# Reading a nanobody interface with thymidylate kinase

The target is thymidylate kinase from Candidatus Omnitrophota: MAQNLEKGFLITFEGPEGSGKSTQSRRLFHDLLRDGFETVITSEPGGTALGKYIRDILLYKKDLHLSPYAELFLFEADRSQHIEELIKPALADKKIVICDRFSTATLAYQGYGLDMDLQNIIKVDSMARAGVEPDLIILLDVDPDIGLHRATIEHSADNMELRAKKFHHRVREGYLKIAGENPDKIHVFESAGDISAIYNLIKKDVYRFIEKYKRAK

The starting binder is this nanobody: QVQLVESGGGSVQAGGSLRLSCAASGNTDSLIVMGWFRQGPGKEREGVASILLGVDITYYTDSVKGRFTISQDNAKNTIYLQMNSLKPEDTAMYFCAGARSLPGNPLSPSNYDYWGRGTQVTVSS

A model of the two together, with the target as the first chain:
């Protein structure tokens, strides 16, 4: 049974490593699709054919040294293509777009994690987004020690691993600071508990927000 | 770079069973969904079953519900299709497919980016 929205709706999922973004976003995609919404699920980086190569450079070419701005420009190039090729057309067709990582991740990781100039990031990102803004940002918050443990085999920490831990704590702090500056758009959920219970809270929140677009007058 | 390799096709009599496998290799962590599609002689490619990777959520076309089961082994980057109670109408080339984003129906071939070469399934009456 098809649902009619008055406009396209962009929902992004954000959070540190191991926060459960992909699990929660995929469950939401399923429920929205089942309930009759035209829904797209995607992620960054790598949401397009071009983005696939950019993702390879960013995540798998470890023998390359990327300067901070080169890394930023690659993330933003991926976003620019993703917006033009997939996100903007889907929104124009009045679809719900679920995107795993978006501009908030770039502010958290490059801005707060790598201590880059936030105003420079905002300027470049605004060009990449080309007027597209998330309508709702779901932030899945988790203690980086818990998230890193979920993703790694434990061994004694050295100076390199301690440095990585501090980076991930700065990322989490960055996410929470960004959320505090825009609480109407960025809704925070603690992700350390039961996955299904957390999902039910997210679903309820998203459906309440979507209902506003169905009843818009 | 994602490569998809199917195996497990073959010939079987009606009422029989087959199990298809599809191994994904390369940069598979960007995949959101994988699925099985089939194309019979003179017919268009159609969705059979698909699965959202990393979660226990599956989709089936009506004609295979109750007979076919899709599953995943994420440690091996592999999906499976268990086909029971096979009918001559199930005869087709079966293709594995995957996608990095899913712009709609998980059983629509047009929504998938990567395709295997296919494996033939023949069900004789």

The site combines helical surfaces of the target with a strand running from Thr39 to Thr42 and a loop from Gly46 to Thr48. The nanobody's CDR1 reaches target Arg55, Asp56 and Tyr60, its CDR2 lies against the helix bearing target Arg26 and His30, and its CDR3 follows the strand. Residues are numbered sequentially along each chain, without an antibody numbering scheme.

All structures and binding outcomes here come from computation, and none is measured. Each variant is built on the best design so far, called the reference, and compared with it.

## L53A

Leu53 in CDR2 hydrogen-bonds to target Arg26 through its backbone. What happens when its side chain shrinks to alanine?

The mutation is predicted to be tolerated, with no clear gain, so the starting design remains the reference. Ala53 keeps the hydrogen bond, although binder Ile32 loses contact with Arg26. A backbone bond needs no particular side chain, which probably explains why the leucine is dispensable.

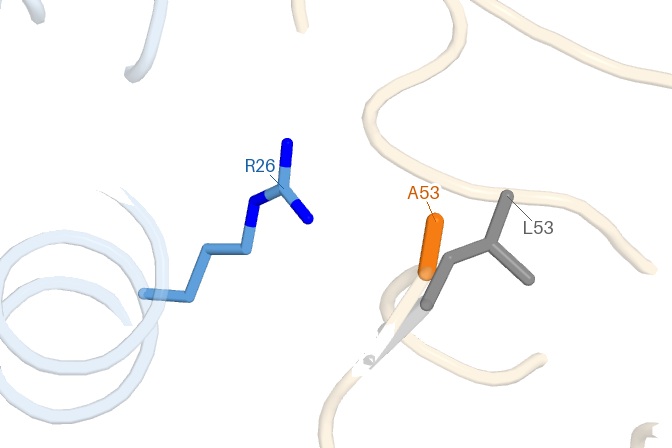
L53A beside target Arg26, with the old side chain in gray, the new one in orange and the target in blue. Here and below, any dashes link polar atoms that lie close in one sampled model; some don't hold up in repeat predictions, and the text doesn't count them.

## S101R

Ser101 in CDR3 rests against target Thr42. How does a long, positively charged arginine fare in its place?

Computed binding goes down sharply, and serine stays. The variant has no reliable placement on the target, so its contacts cannot be read. A plausible explanation is that the space beside Thr42 cannot hold so large a side chain while keeping its charge solvated.

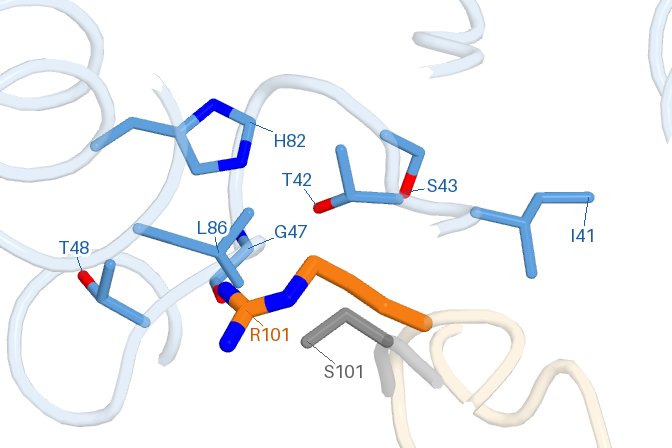
S101R laid onto the reference pose, near target Thr42, Gly47, His82 and Leu86.

## S101A

What if the same serine, still against target Thr42, simply gives up its hydroxyl and becomes alanine?

The modelled interface is about as good as before, and the reference is unchanged. Ala101 also touches Thr42, suggesting that the hydroxyl contributes little and that a nonpolar group is acceptable here.

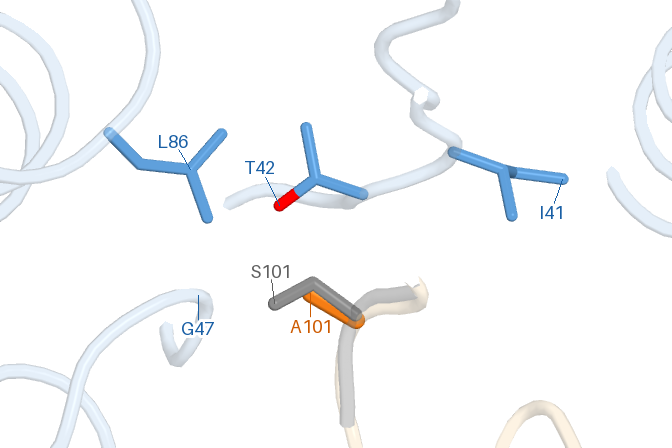
S101A with target Ile41, Thr42, Gly47 and Leu86.

## S101V

Valine is nonpolar and branches close to the backbone. What does it do to the contact between binder Ser101 and target Thr42?

The modelled interface improves, and S101V joins the reference. Val101 retains Thr42 and also reaches target Gly47 and Leu86. Elsewhere, binder Arg100 settles against target Lys52, while binder Ile32 loses Thr42. Taken together, the substitutions suggest a small, partly hydrophobic recess that alanine underfills, valine fits and arginine overwhelms.

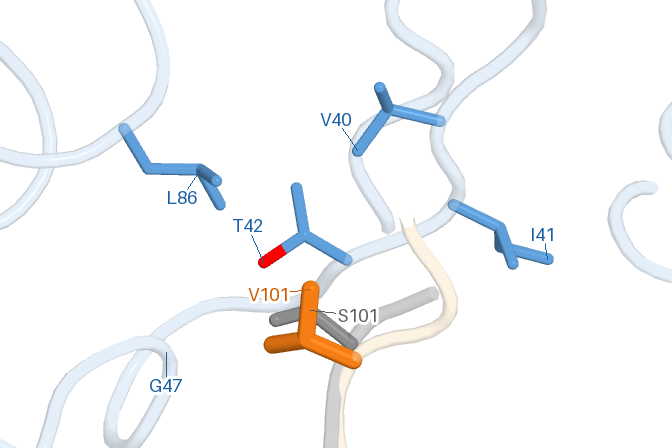
S101V among target Val40, Ile41, Thr42, Gly47 and Leu86.

## S30F + I57L

Ser30 in CDR1 touches target Arg55, and Ile57 in CDR2 lies on target Arg27 and His30. What follows when they become phenylalanine and leucine, respectively?

This variant is expected to be a much weaker binder, and neither mutation is kept. Phe30 contacts target Lys52 instead of Arg55, while Leu57 keeps isoleucine's partners. Binder Asn27 loses target Tyr60 and binder Arg100 loses Lys52, though binder Leu52 gains target Phe29. The bulky ring may disturb its neighbours, but its effect cannot be separated from that of I57L.

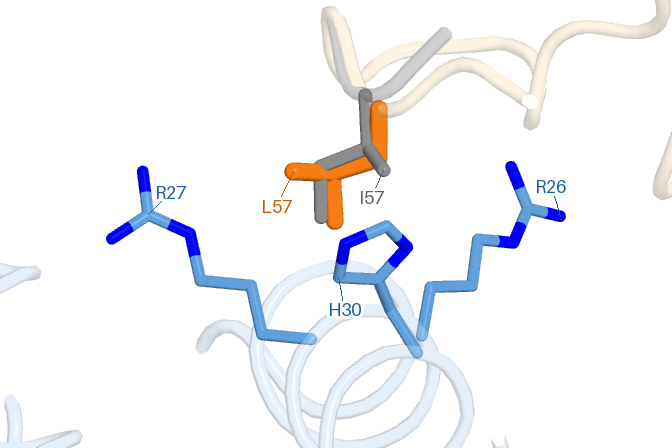
I57L with target Arg26, Arg27 and His30.

## L53V + R100G

Binder Leu53 makes its backbone bond to target Arg26. Arg100 in CDR3 hydrogen-bonds to the backbone of target Gly46, leans on target Lys52 and sits near the like charge of target Arg55. How does the complex respond to valine at 53 and glycine at 100?

The pair is predicted to destabilize it severely and is discarded. No dependable binding geometry emerges. Since position 53 accepts alanine, suspicion falls on the glycine, which removes a side chain and may loosen CDR3, although branched valine could carry a cost of its own.

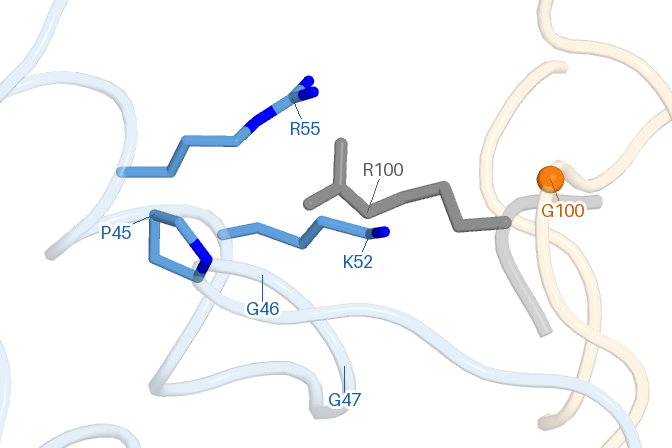
R100G with target Pro45, Gly46, Gly47, Lys52 and Arg55.

## I32R

Ile32 in CDR1 sits between target Arg26 on the helix and Ile41 on the strand. What does arginine do there?

The mutation is predicted to be highly damaging, so isoleucine remains. The nanobody no longer takes up a well-defined position. Arginine probably disrupts a compact nonpolar contact while bringing a positive charge close to that of Arg26.

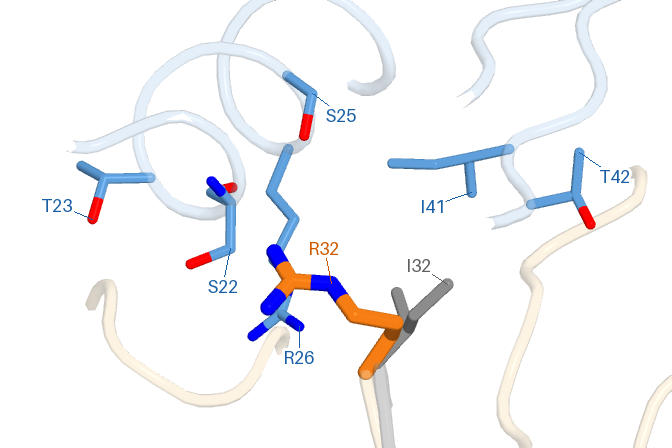
I32R laid onto the reference pose, near target Thr23, Arg26, Ile41 and Thr42.

## S30D + G104Y

Binder Ser30 touches target Arg55, while Gly104 in CDR3 only grazes target Phe29, Leu33 and Thr39. What comes of placing aspartate beside that arginine and tyrosine beside that largely nonpolar patch?

Computed binding falls steeply, and the reference stands. The chemistry sounds complementary, yet there is no trustworthy complex to inspect. Tyrosine may lack room, the loop may need glycine's flexibility, or aspartate may sit poorly next to binder Asp29. This variant cannot distinguish among them.

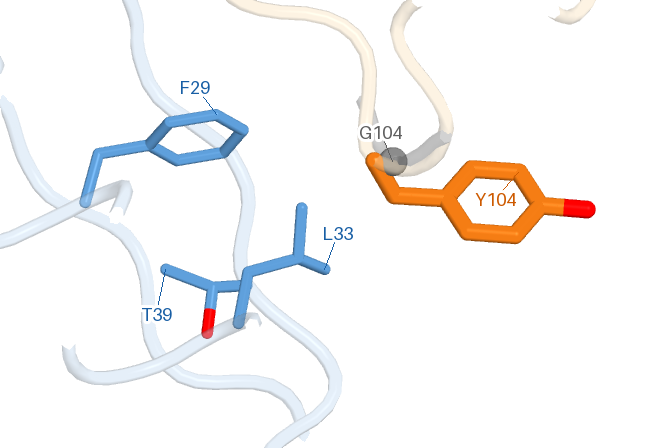
G104Y laid onto the reference pose, beside target Phe29, Leu33 and Thr39.

## L102V

Leu102 in CDR3 presses against target Phe29, and its backbone hydrogen-bonds to that of target Ile41. Does shortening it to valine matter?

Computed binding hardly moves, and the reference keeps leucine. Val102 preserves both interactions and adds packing against Ile41. Binder Ile32 and Leu52 also pick up target Thr42 and Phe29, respectively. Either aliphatic side chain seems adequate, and additional contacts do not necessarily mean stronger predicted binding.

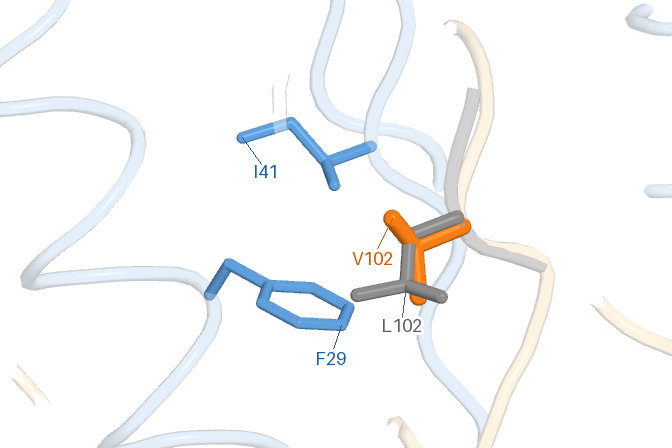
L102V with target Phe29 and Ile41.

## R100G

Binder Arg100 bonds to the backbone of target Gly46 and touches target Lys52, but also lies near positively charged target Arg55. What does glycine do here when binder Leu53 is left alone?

The modelled interface deteriorates drastically, and arginine is retained. Again, no convincing bound arrangement appears. R100G alone is therefore enough to produce a loss like that of L53V + R100G. Any relief from charge repulsion is apparently outweighed by lost side-chain contacts, a floppier loop, or both.

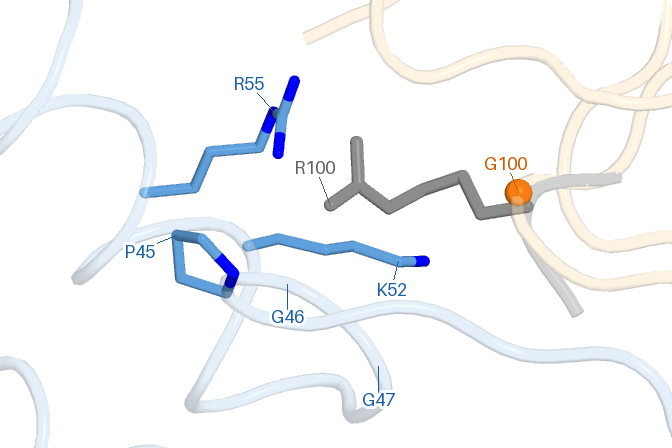
R100G laid onto the reference pose, near target Gly46, Lys52 and Arg55.

## P103V + P109R

In CDR3, Pro103 only brushes target Thr39, Val40 and Lys95, and Pro109 has no lasting contact with the target. What happens when the first becomes valine and the second arginine?

The combination is predicted to be advantageous, and both mutations join S101V in the reference. Val103 packs against target Val40, while Arg109 still has no steady partner. Binder Gly104 gains a backbone-to-backbone hydrogen bond with target Thr39. Binder Leu102 and Ile32 gain packing against target Ile41 and Thr42, respectively, while binder Val55 loses target Arg26.

Proline restricts the backbone, whereas valine favors an extended shape, so P103V may let CDR3 pair more fully with the target strand. Neither mutation is tested alone, however, and P109R could contribute indirectly.

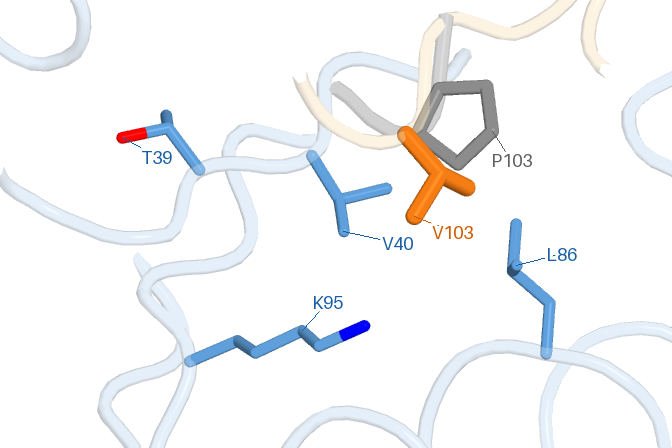
P103V with target Thr39, Val40, Leu86 and Lys95.

## R100E

Binder Arg100 now hydrogen-bonds to the backbones of target Gly46 and Thr48 and lies against target Lys52. What does reversing its charge with glutamate do?

The variant is expected to bind about as well as the reference and does not replace it. Glu100 keeps the Lys52 contact and trades the backbone bonds for salt bridges with target Lys52 and Arg55. Binder Asp113 also pairs with Lys52. Meanwhile, binder Asp29 loses its hydrogen bond to target Tyr60, and binder Ile32 and Val101 lose target Thr42 and Leu86, respectively.

Gains and losses appear to cancel. Set beside the glycine result, this suggests that position 100 needs a side chain that engages the target, and that either charge can serve.

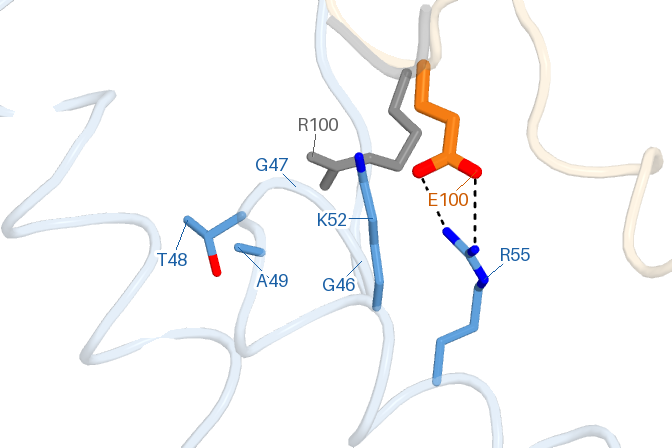
R100E with target Gly46, Thr48, Lys52 and Arg55.

## G104R

Binder Gly104 now pairs its backbone with that of target Thr39. What is the effect of giving it an arginine side chain?

Computed binding goes down, so glycine stays. Arg104 keeps the backbone bond and forms a salt bridge with target Glu38, but it also approaches positively charged target Lys95, and binder Pro106 loses target Phe29. Repulsion and disturbed loop packing may cost more than the salt bridge returns.

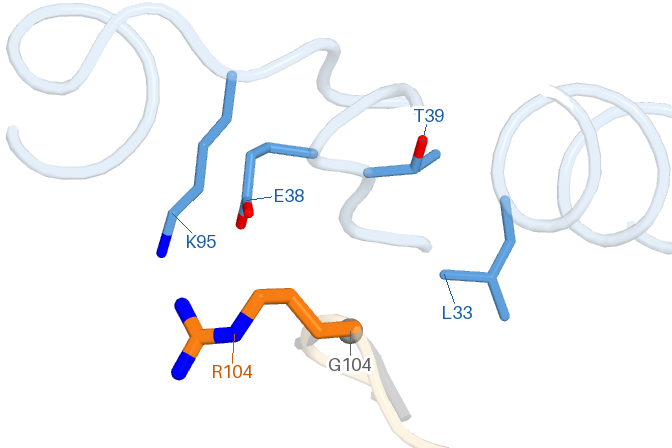
G104R with target Leu33, Glu38, Thr39 and Lys95.

## S30W + P106L

Binder Ser30 touches target Arg55, and Pro106 in CDR3 covers target Phe29 and Leu33. How do tryptophan at 30 and leucine at 106 compare?

Together they are predicted to destabilize the complex greatly, and neither is carried forward. Trp30 touches both Lys52 and Arg55 of the target, Leu106 keeps Phe29 but loses Leu33, and binder Leu52 loses target Arg26. Crowding in CDR1 or the loss of proline's rigidity could be responsible, but these modest contact changes do not explain so large a drop.

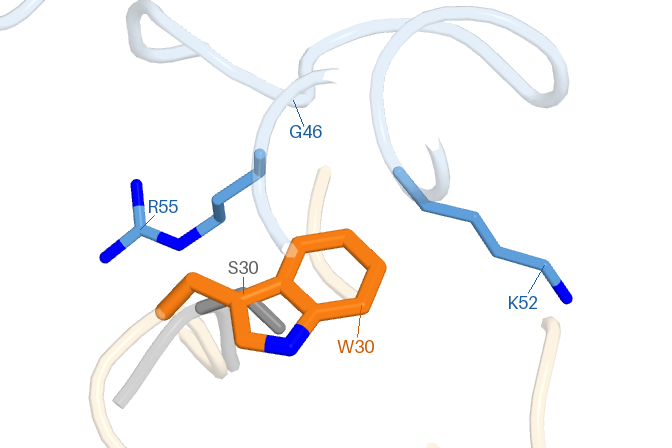
S30W with target Gly46, Lys52 and Arg55.

## D29I + I32D

In CDR1, Asp29 forms a salt bridge with target Arg55 and a hydrogen bond with target Tyr60, while Ile32 nestles against target Arg26, Ile41 and Thr42. What if the two binder residues exchange identities?

The swap is predicted to be severely damaging, and the reference is unchanged. The variant's position on the target is too uncertain to interpret. Isoleucine cannot reproduce aspartate's polar bonds, and aspartate at 32 would probably be costly to bury. That reading agrees with I32R, though either mutation could dominate here.

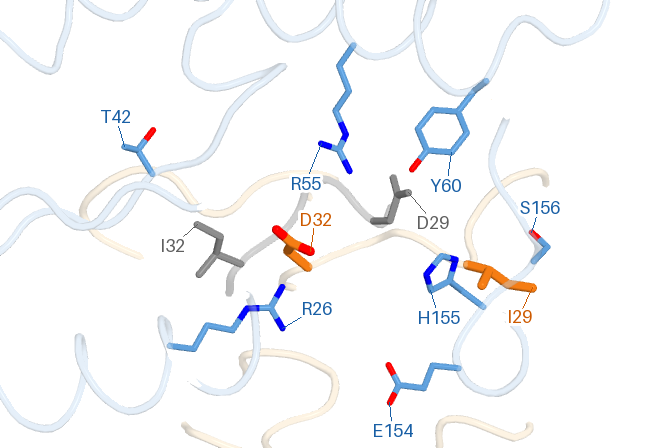
D29I and I32D with target residues including Arg26, Thr42, Arg55 and Tyr60.

## S101V + P103V + P109R

The best design overall carries these three CDR3 mutations and is expected to be a much stronger binder than the starting nanobody, with a confidently modelled interface.

Its sequence is: QVQLVESGGGSVQAGGSLRLSCAASGNTDSLIVMGWFRQGPGKEREGVASILLGVDITYYTDSVKGRFTISQDNAKNTIYLQMNSLKPEDTAMYFCAGARVLVGNPLSRSNYDYWGRGTQVTVSS

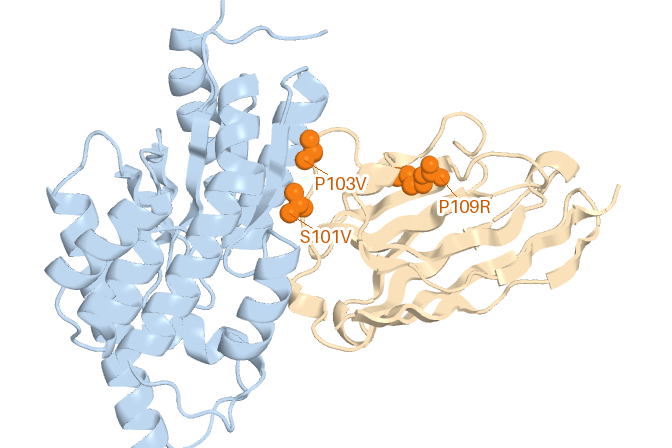
The whole final complex, with the target in pale blue, the binder in pale orange and the side chains of S101V, P103V and P109R as orange spheres.

## What does this target want from a binder?

The predictions favor a CDR3 that runs along the target strand, with binder positions 102 and 104 making backbone bonds to target Ile41 and Thr39. Compact hydrophobic side chains suit this stretch: valine at 101 against target Thr42, Gly47 and Leu86, and leucine or valine at 102 against target Phe29. Valine at 103 fits the pattern, although its benefit is seen only together with P109R. Position 100 favors a side chain that reaches target Lys52 and makes polar bonds nearby, whether arginine or glutamate. At 104, glycine fares best among the residues tried.

Outside CDR3, the favored design keeps nonpolar Ile32 between the target's helix and strand, and acidic Asp29 against target Arg55 and Tyr60. CDR2 covers the target helix around Arg26 and His30, where binder position 53 appears to work mainly through its backbone.

The predictions argue against arginine at binder positions 32, 101 and 104, and against glycine at 100. They also counsel keeping binder Asp29, Ser30, Ile57 and Pro106, though that evidence comes only from paired mutations. Added bulk and new salt bridges bring no computed gain in these variants, and the models favor close fit and backbone pairing along the strand.